User: The target is the chemotaxis protein CheY from Desulfobacterales.

Target sequence: MKRILFVDDDKTAHPLLKAMFPDWQILSAYTGLEALEVLEKEYGLIVITDVHMPKMDGIKLLKAIREKHPMVQVIVLSATDQSQVLLEAYKAGANDFISKPFEREEVIEAINNTKRKIDRWEQAMGNLHEKKGKCW

Starting nanobody, numbered sequentially along the chain: QVQLQESGGGLVQAGGSLRLSCAASGSSIEDLVAGWYRQAPGKQREFVAISFQSRKGYAGSVKGRFTISRDNAKNTVYLQMNSLEPEDTAVYYCNVFKDEENYWGQGTQVTVSA

The predicted pose of the binder on its target:
Amino acid sequence: MKRILFVDDDKTAHPLLKAMFPDWQILSAYTGLEALEVLEKEYGLIVITDVHMPKMDGIKLLKAIREKHPMVQVIVLSATDQSQVLLEAYKAGANDFISKPFEREEVIEAINNTKRKIDRWEQAMGNLHEKKGKCW
Amino acid sequence: QVQLQESGGGLVQAGGSLRLSCAASGSSIEDLVAGWYRQAPGKQREFVAISFQSRKGYAGSVKGRFTISRDNAKNTVYLQMNSLEPEDTAVYYCNVFKDEENYWGQGTQVTVSA
């Protein structure tokens, strides 16, 4: 069961993503500030955020997440012709990116790559002795 | 409350074509996300195609062979399946997303023989 926070001011993108993944729990935020409010109340979310949003863009959101919720994984939506924005997201600690317009397979790939990396770190740190169901 | 009824499935030889239909009732689907999924025996249900307004998306395994379309006047979604292969054999389900819920049809069987 994947738990996703999808952050995009384009209201048409939300029902599209939810319909692409009917077996996932996808929470919606339409601004970076809304996304931060959700993260205060919800756990176990992977964040997928658009870069270009009014007031708090996706890069500012990413930086705020790194300060307040450093373990939350963040995947950035970026247009392919915005290499400077993508570099800025990389420097700010984005876990992966998805090209717009997004396709189902690309979303799956980014999520799986993100989880594989975290699983490797968890195994390397020897966290197998902890009861994970009680920590979330 | 959307009710969906698939039709158009059947037995076809490899290389053949079928057109699936999904008639919706209880609500207009014009402004809704609609799609097709399939489930082969012993496998998990997998994504096939999705349509929303002018946007369309396809699973990589069916790109170039399958086409999703709509007729809003008939409140119906279609899946044109060309160049069918035995690996396309499955029950095909129509799906519509409305009011934060997914609605599913009962499915139509597609069988592709070698």
């Amino acid at each position: 069961m994947k738990r996703i926070l999808f952050v995009d001011d384009d209201k048409t993108a939300h029902p599209l993503l939810k319909a692409m993944f009917p077996d996932w729990q996808i929470l919606s935020a339409y601004t970076g500030l809304e996304a931060l409010e959700v993260l205060e109340k919800e756990y176990g979310l992977i964040v997928i955020t658009d870069v270009h949003m009014p007031k708090m863009d996706g890069i500012k959101l990413l930086k705020a997440i790194r300060e307040k919720h450093p373990m939350v994984q963040v995947i950035v939506l970026s247009a392919t012709d915005q290499s400077q924005v993508l570099l800025e997201a990389y420097k700010a600690g984005a876990n992966d990116f998805i090209s717009k317009p997004f396709e189902r397979e690309e979303v799956i790939e980014a999520i799986n790559n993100t989880k594989r990396k975290i699983d490797r770190w968890e195994q390397a740190m020897g966290n197998l002795h902890e009861k994970k169901g009680k920590c979330w | 409350q959307v009710q969906l009824q698939e039709s158009g499935g059947g037995l076809v030889q490899a290389g053949g074509s079928l057109r699936l239909s999904c008639a919706a009732s209880g609500s207009s689907i014009e402004d809704l996300v609609a799609g097709w999924y399939r489930q082969a025996p012993g496998k998990q249900r997998e994504f096939v195609a999705i349509s929303f307004q002018s946007r369309k998306g396809y699973a990589g395994s069916v790109k170039g062979r399958f086409t999703i379309s709509r007729d809003n006047a008939k409140n119906t979604v279609y899946l044109q399946m060309n160049s069918l292969e035995p690996e396309d054999t499955a029950v095909y389900y129509c799906n519509v997303f409305k009011d934060e819920e997914n609605y599913w049809g009962q499915g139509t069987q597609v069988t592709v023989s070698a």

Model: Every structure and binding effect discussed here is a computed prediction, not a measurement.

User: Could you give me your best estimate of whether Gly57→Asp in the binder's CDR2 strengthens, weakens or preserves binding?

Model: Strengthens it greatly, by this estimate. The starting design has no reliable placement on the target, whereas this variant settles with Asp57 hydrogen-bonded to the backbone of target Arg104. Glycine has no side chain to offer, so the new carboxylate may supply an anchor, despite the like charge of target Glu103 nearby. This becomes the best design so far.

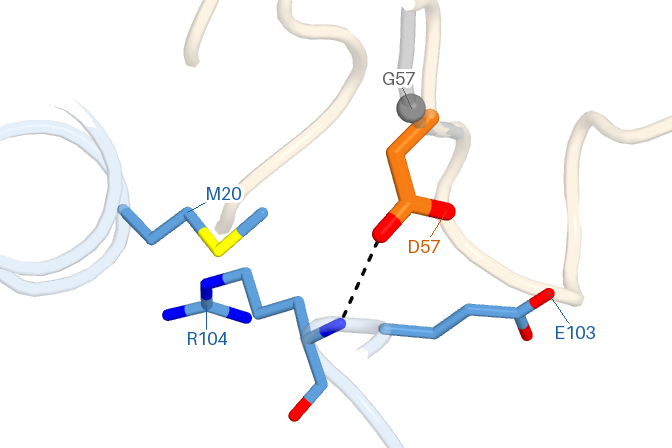
Gly57→Asp beside target Met20, Glu103 and Arg104, with the old residue in gray, the new one in orange and the target's residues in blue. Only one of the repeated predictions is pictured each time, with dashes for its possible hydrogen bonds; only those that persist from model to model count as bonds in the text.

User: Does Ile50→Met, also in CDR2, make it bind better?

Model: No, it is predicted to bind far worse. Ile50 rests against target Ala19 and Met20, while methionine keeps only Met20. Binder Val33 also leaves target Pro15, and the hydrogen bonds from binder Asp57 to target Arg104 and from the binder's Gly60 backbone to target Glu105 disappear. Branched isoleucine probably seats this hydrophobic patch better than a longer, flexible chain does. Ile50 stays.

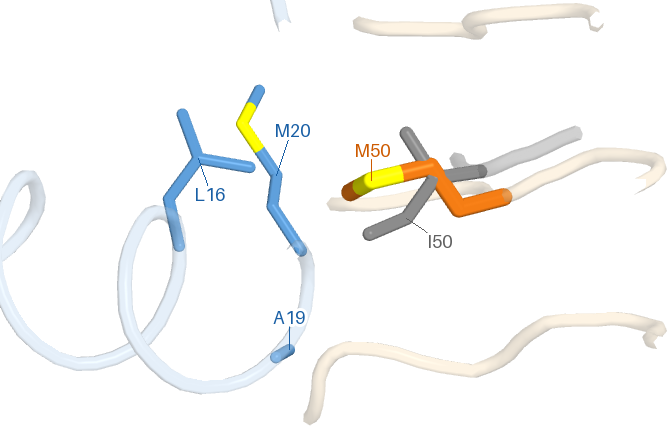
Ile50→Met beside target Leu16, Ala19 and Met20.

User: Does the Glu100→Ala variant, in CDR3, hold on to the target more tightly?

Model: Seemingly not; its predicted grip loosens sharply. Glu100 lies against target Lys18 and forms a salt bridge with it. Alanine has neither the charge nor the reach for that, and the variant finds no dependable binding position. The pairing may help fix the whole binder in place, and Glu100 is kept.

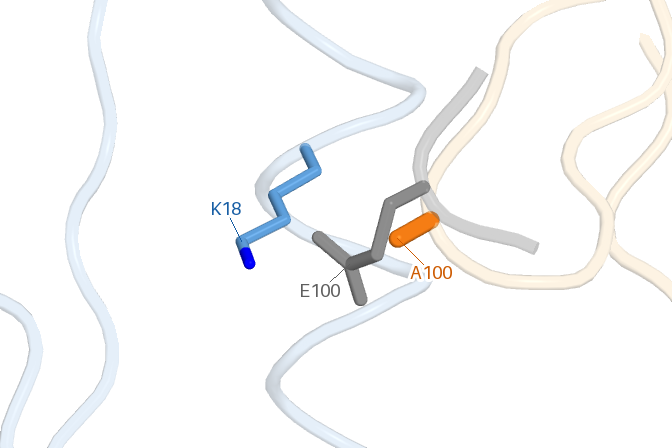
Glu100→Ala beside target Lys18.

User: Tell me what Glu100→Met does to affinity for the target.

Model: Lowers it greatly, as modelled. Again no convincing complex emerges. Methionine is roughly as long as glutamate but cannot form its salt bridge with target Lys18, which suggests that length alone is not enough here. The swap is dropped.

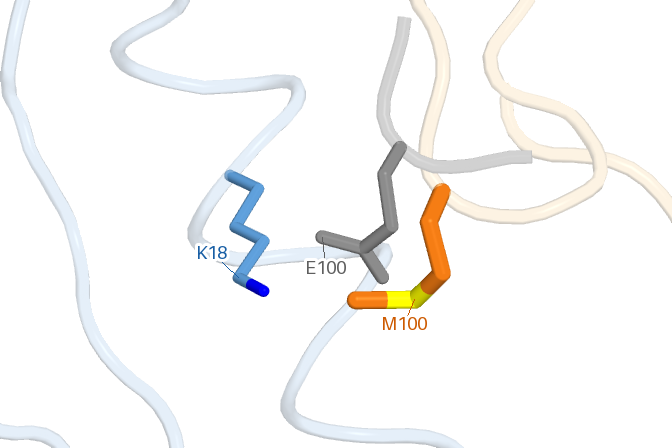
Glu100→Met beside target Lys18.

User: Would ordering Tyr58→Leu in CDR2 together with Asn102→His in CDR3 give me a better binder than I have now?

Model: Yes, a better binder is expected. Tyr58 only grazes target Glu105, and leucine there makes no lasting contact. Binder Asn102 leans on target Pro22; histidine keeps that contact, reaches target Ala19 and hydrogen-bonds to the backbone of target Lys18. Binder Asp57 also no longer sits close to the like charge of target Glu103. Since the swaps arrive together, this variant cannot assign the gain to either. Both enter the best design so far.

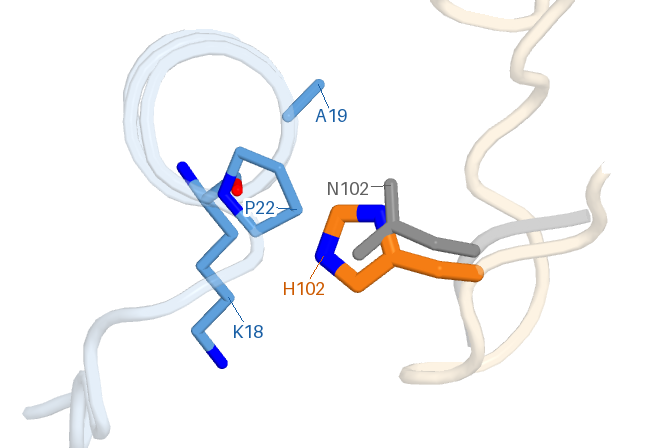
Asn102→His beside target Lys18, Ala19 and Pro22.

User: Comment on whether Phe97→Arg in CDR3 favours or disfavours binding.

Model: It strongly disfavours binding in the prediction. Phe97 covers Pro15, Lys18 and Ala19 on a target helix, and with arginine the binder has no well-defined placement. A likely reason is that the ring suits this largely nonpolar surface, while arginine brings a positive charge near the target's lysine. Phe97 stays.

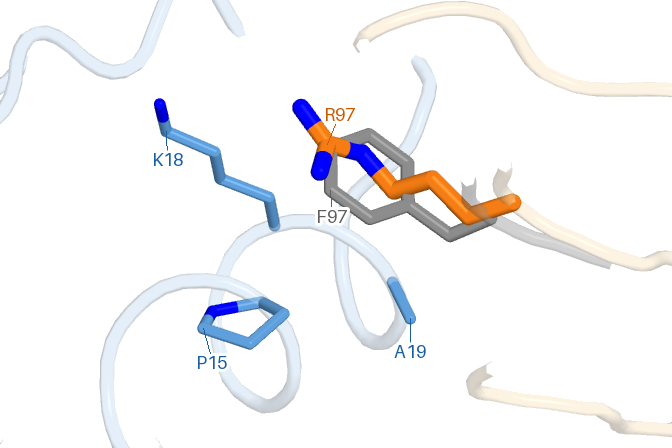
Phe97→Arg beside target Pro15, Lys18 and Ala19.

User: What is your best estimate for Glu100→Tyr: does it strengthen, weaken or preserve binding?

Model: Weakens it severely, by this estimate. The variant gives up glutamate's salt bridge to target Lys18 and yields no trustworthy bound structure. Tyrosine offers a broad ring and a hydroxyl, but apparently neither substitutes for the negative charge. The design keeps Glu100.

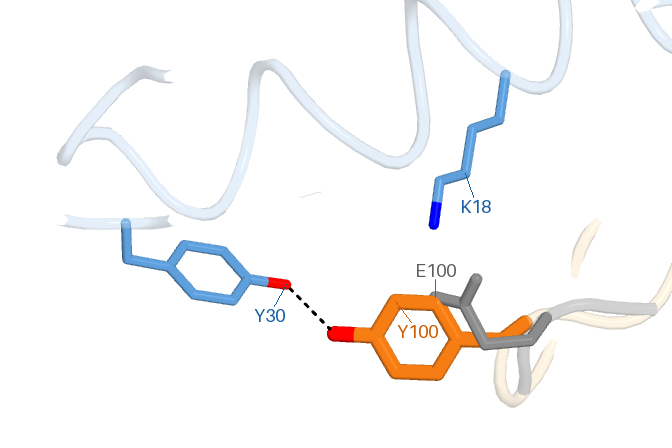
Glu100→Tyr beside target Lys18 and Tyr30.

User: Quick question: does Gln53→Met in CDR2 make it bind better?

Model: No, predicted binding stays about the same. Gln53 just brushes target Thr12, and methionine settles against it more fully. The closer contact brings no clear benefit, perhaps because it lies at the rim of the interface. Gln53 is retained.

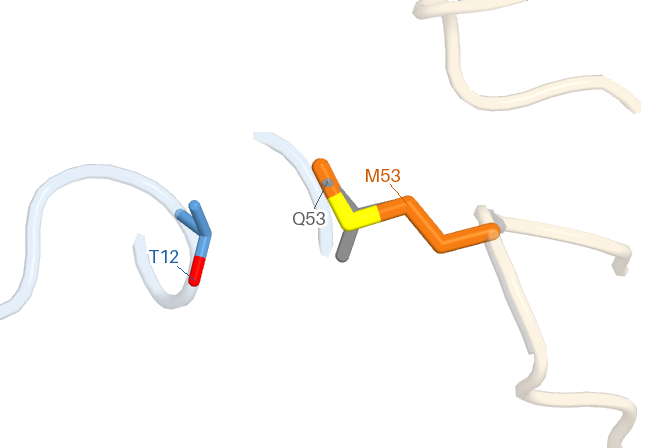
Gln53→Met beside target Thr12.

User: Does the Gln53→Arg variant hold on more tightly?

Model: Seemingly not; its modelled grip stays similar. Like glutamine, arginine makes only glancing contact with target Thr12. The hydrogen bond from binder Asp57 to the backbone of target Arg104 is lost without an evident cost, so that bond is not indispensable in every variant. Position 53 appears tolerant, and the best design so far is unchanged.

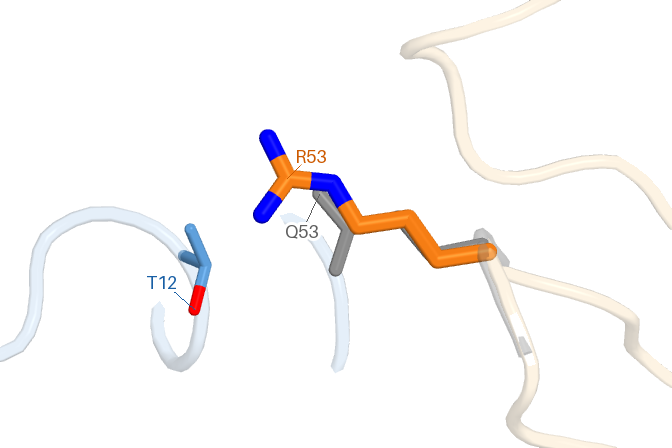
Gln53→Arg beside target Thr12.

User: Tell me what the binder swap His102→Ala does to affinity.

Model: Lowers it, according to the prediction. Histidine touches target Ala19 and Pro22 and bonds to the backbone of target Lys18, whereas alanine has no consistent contact. Elsewhere, binder Tyr37 and Asp57 lose their hydrogen bonds to the target backbone at Met20 and Arg104, and binder Phe52 leaves target Leu16. In exchange, binder Phe47 meets target Met20 and binder Glu100 hydrogen-bonds to target Tyr30. Alanine may be too small to brace CDR3 against the target, letting the interface shift. His102 stays.

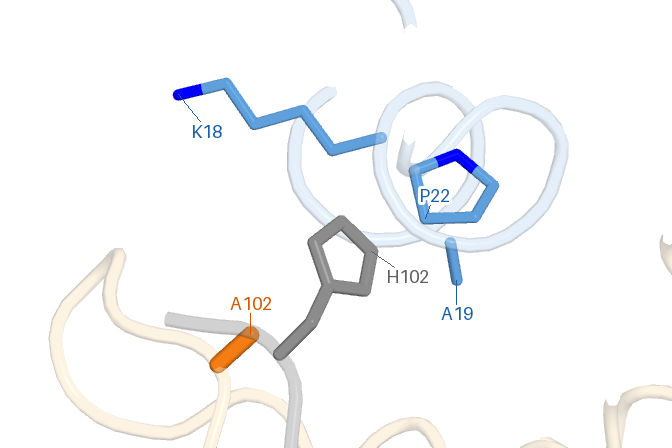
His102→Ala beside target Lys18, Ala19 and Pro22.

User: Would ordering Val33→Pro in CDR1 give me a better binder?

Model: Yes, it is predicted to be better. Val33 contacts target Pro15, Leu16 and Ala19. Proline keeps Pro15 and Ala19 but gives up Leu16, while binder Phe52 gains contact with target Pro15. The compact proline ring may steady the backbone or let its neighbours fit more closely around the helix. Pro33 joins Asp57, Leu58 and His102 in the best design so far.

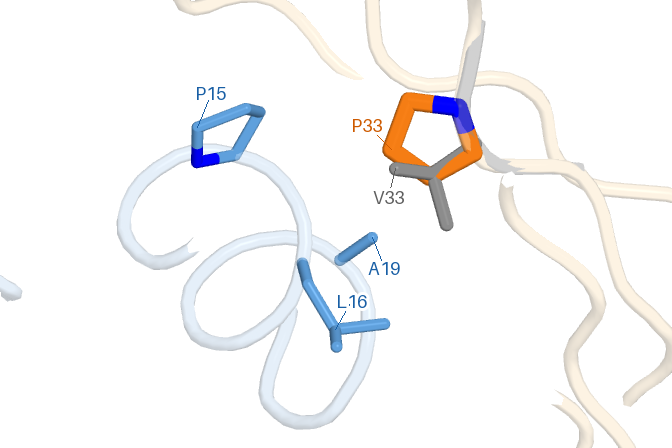
Val33→Pro beside target Pro15, Leu16 and Ala19.

User: Comment on whether His102→Asn, restoring the binder's original residue, favours or disfavours binding.

Model: It does neither, as computed. Asparagine still rests on target Pro22 but lacks histidine's contact with target Ala19 and its bond to the Lys18 backbone. Those extras seem dispensable, at least with Pro33 present, so the earlier gain from the paired swaps cannot simply be credited to histidine. Alanine's poorer result may instead reflect losing Pro22, which both larger residues reach. His102 is kept.

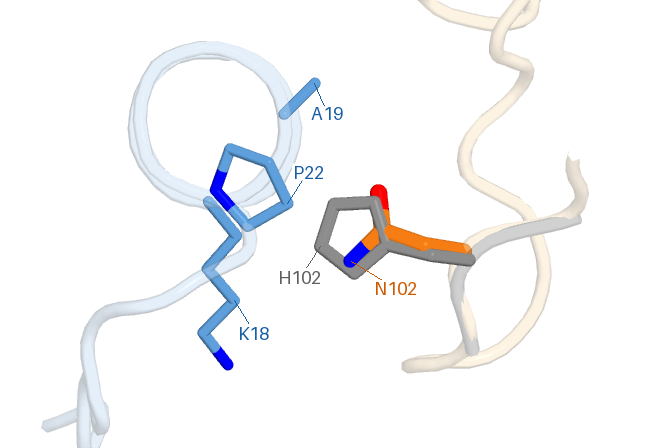
His102→Asn beside target Lys18, Ala19 and Pro22.

User: Could you estimate whether Glu100→Trp strengthens, weakens or preserves binding?

Model: Weakens it greatly, by this estimate. Tryptophan spreads over target His14, Pro15 and Lys18, touching more of the helix than glutamate does, but the salt bridge is gone. Taken with alanine, methionine and tyrosine, this suggests that charge matters more here than added surface. Glu100 remains.

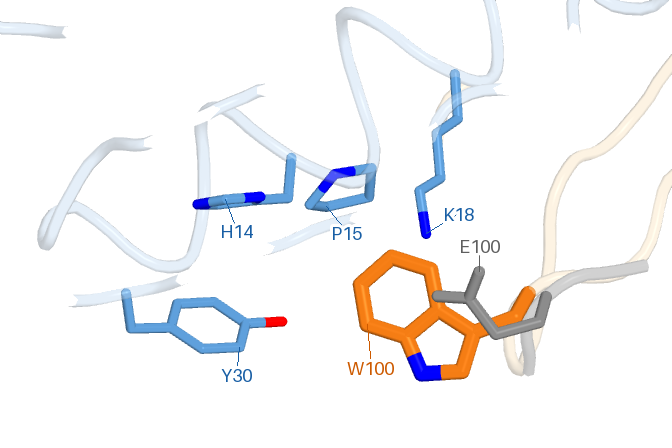
Glu100→Trp beside target His14, Pro15, Lys18 and Tyr30.

User: Does Asp57→Glu make it bind better?

Model: No, expected binding stays about level. In the best design so far, Asp57 lies against target Met20 and hydrogen-bonds to the backbone of target Arg104. The longer glutamate keeps that bond and rests on target Glu103 and Arg104 instead of Met20. Either carboxylate seems able to serve here, and Asp57 is retained.

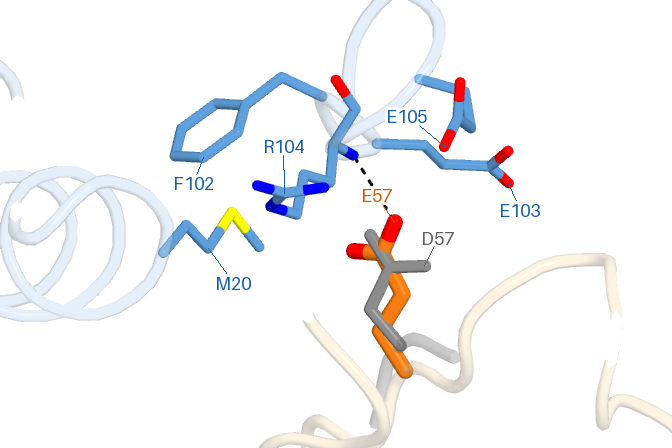
Asp57→Glu beside target Met20, Phe102, Glu103, Arg104 and Glu105.

User: Does the Pro33→Met variant hold on to the target more tightly?

Model: Seemingly not; its computed grip is far looser. Proline sits on target Pro15 and Ala19, while methionine meets Leu16 and Ala19. Binder Phe52 also loses target Pro15, and binder Tyr37 and Asp57 lose their hydrogen bonds to the target backbone at Met20 and Arg104. A long side chain probably crowds a space that accommodates valine and suits proline better still. Pro33 stays.

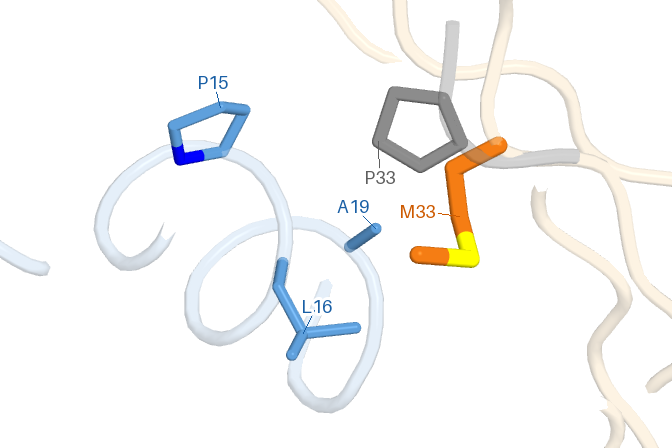
Pro33→Met beside target Pro15, Leu16 and Ala19.

User: Which design is best overall?

Model: The one carrying Val33→Pro, Gly57→Asp, Tyr58→Leu and Asn102→His. It is predicted to bind far better than the starting nanobody, and its interface is modelled with confidence.

Final sequence: QVQLQESGGGLVQAGGSLRLSCAASGSSIEDLPAGWYRQAPGKQREFVAISFQSRKDLAGSVKGRFTISRDNAKNTVYLQMNSLEPEDTAVYYCNVFKDEEHYWGQGTQVTVSA

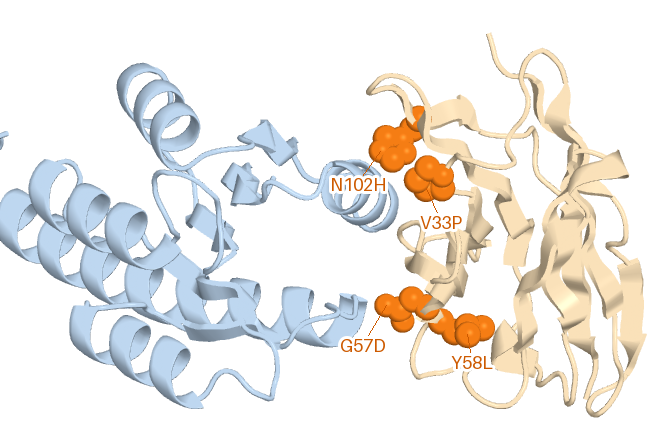
The whole final complex, with the target in pale blue, the binder in pale orange and the side chains that differ from the start as orange spheres.

User: What does this target want from a binder?

Model: The predictions favour a close nonpolar fit over the target's helical patch of Pro15, Leu16, Ala19 and Met20. The binder supplies it with compact Pro33, branched Ile50 and the rings of Phe52 and Phe97. They also favour acidic side chains beside that patch: binder Glu100 paired with target Lys18, and aspartate or glutamate at binder position 57, facing the backbone of target Arg104. At binder position 102, histidine and asparagine both reach target Pro22 and fare alike, while position 53 accepts glutamine, methionine or arginine.

Other binder residues complete the modelled interface. Tyr37 hydrogen-bonds to the backbone of target Ala19 and Met20 and, like binder Trp104, touches target Pro22. Binder Phe47 rests on target Arg104, and binder Arg55 meets target Leu16 and bonds to the backbone of target Phe102. No swap tests these residues or Phe52, so their importance is inferred from contacts alone.

The predictions argue against long, flexible methionine at binder positions 33 and 50, arginine in place of the ring at 97, and trimming 102 to alanine. Most consistently, they argue against trading the charge of Glu100 for a neutral side chain, even one that covers more of the target.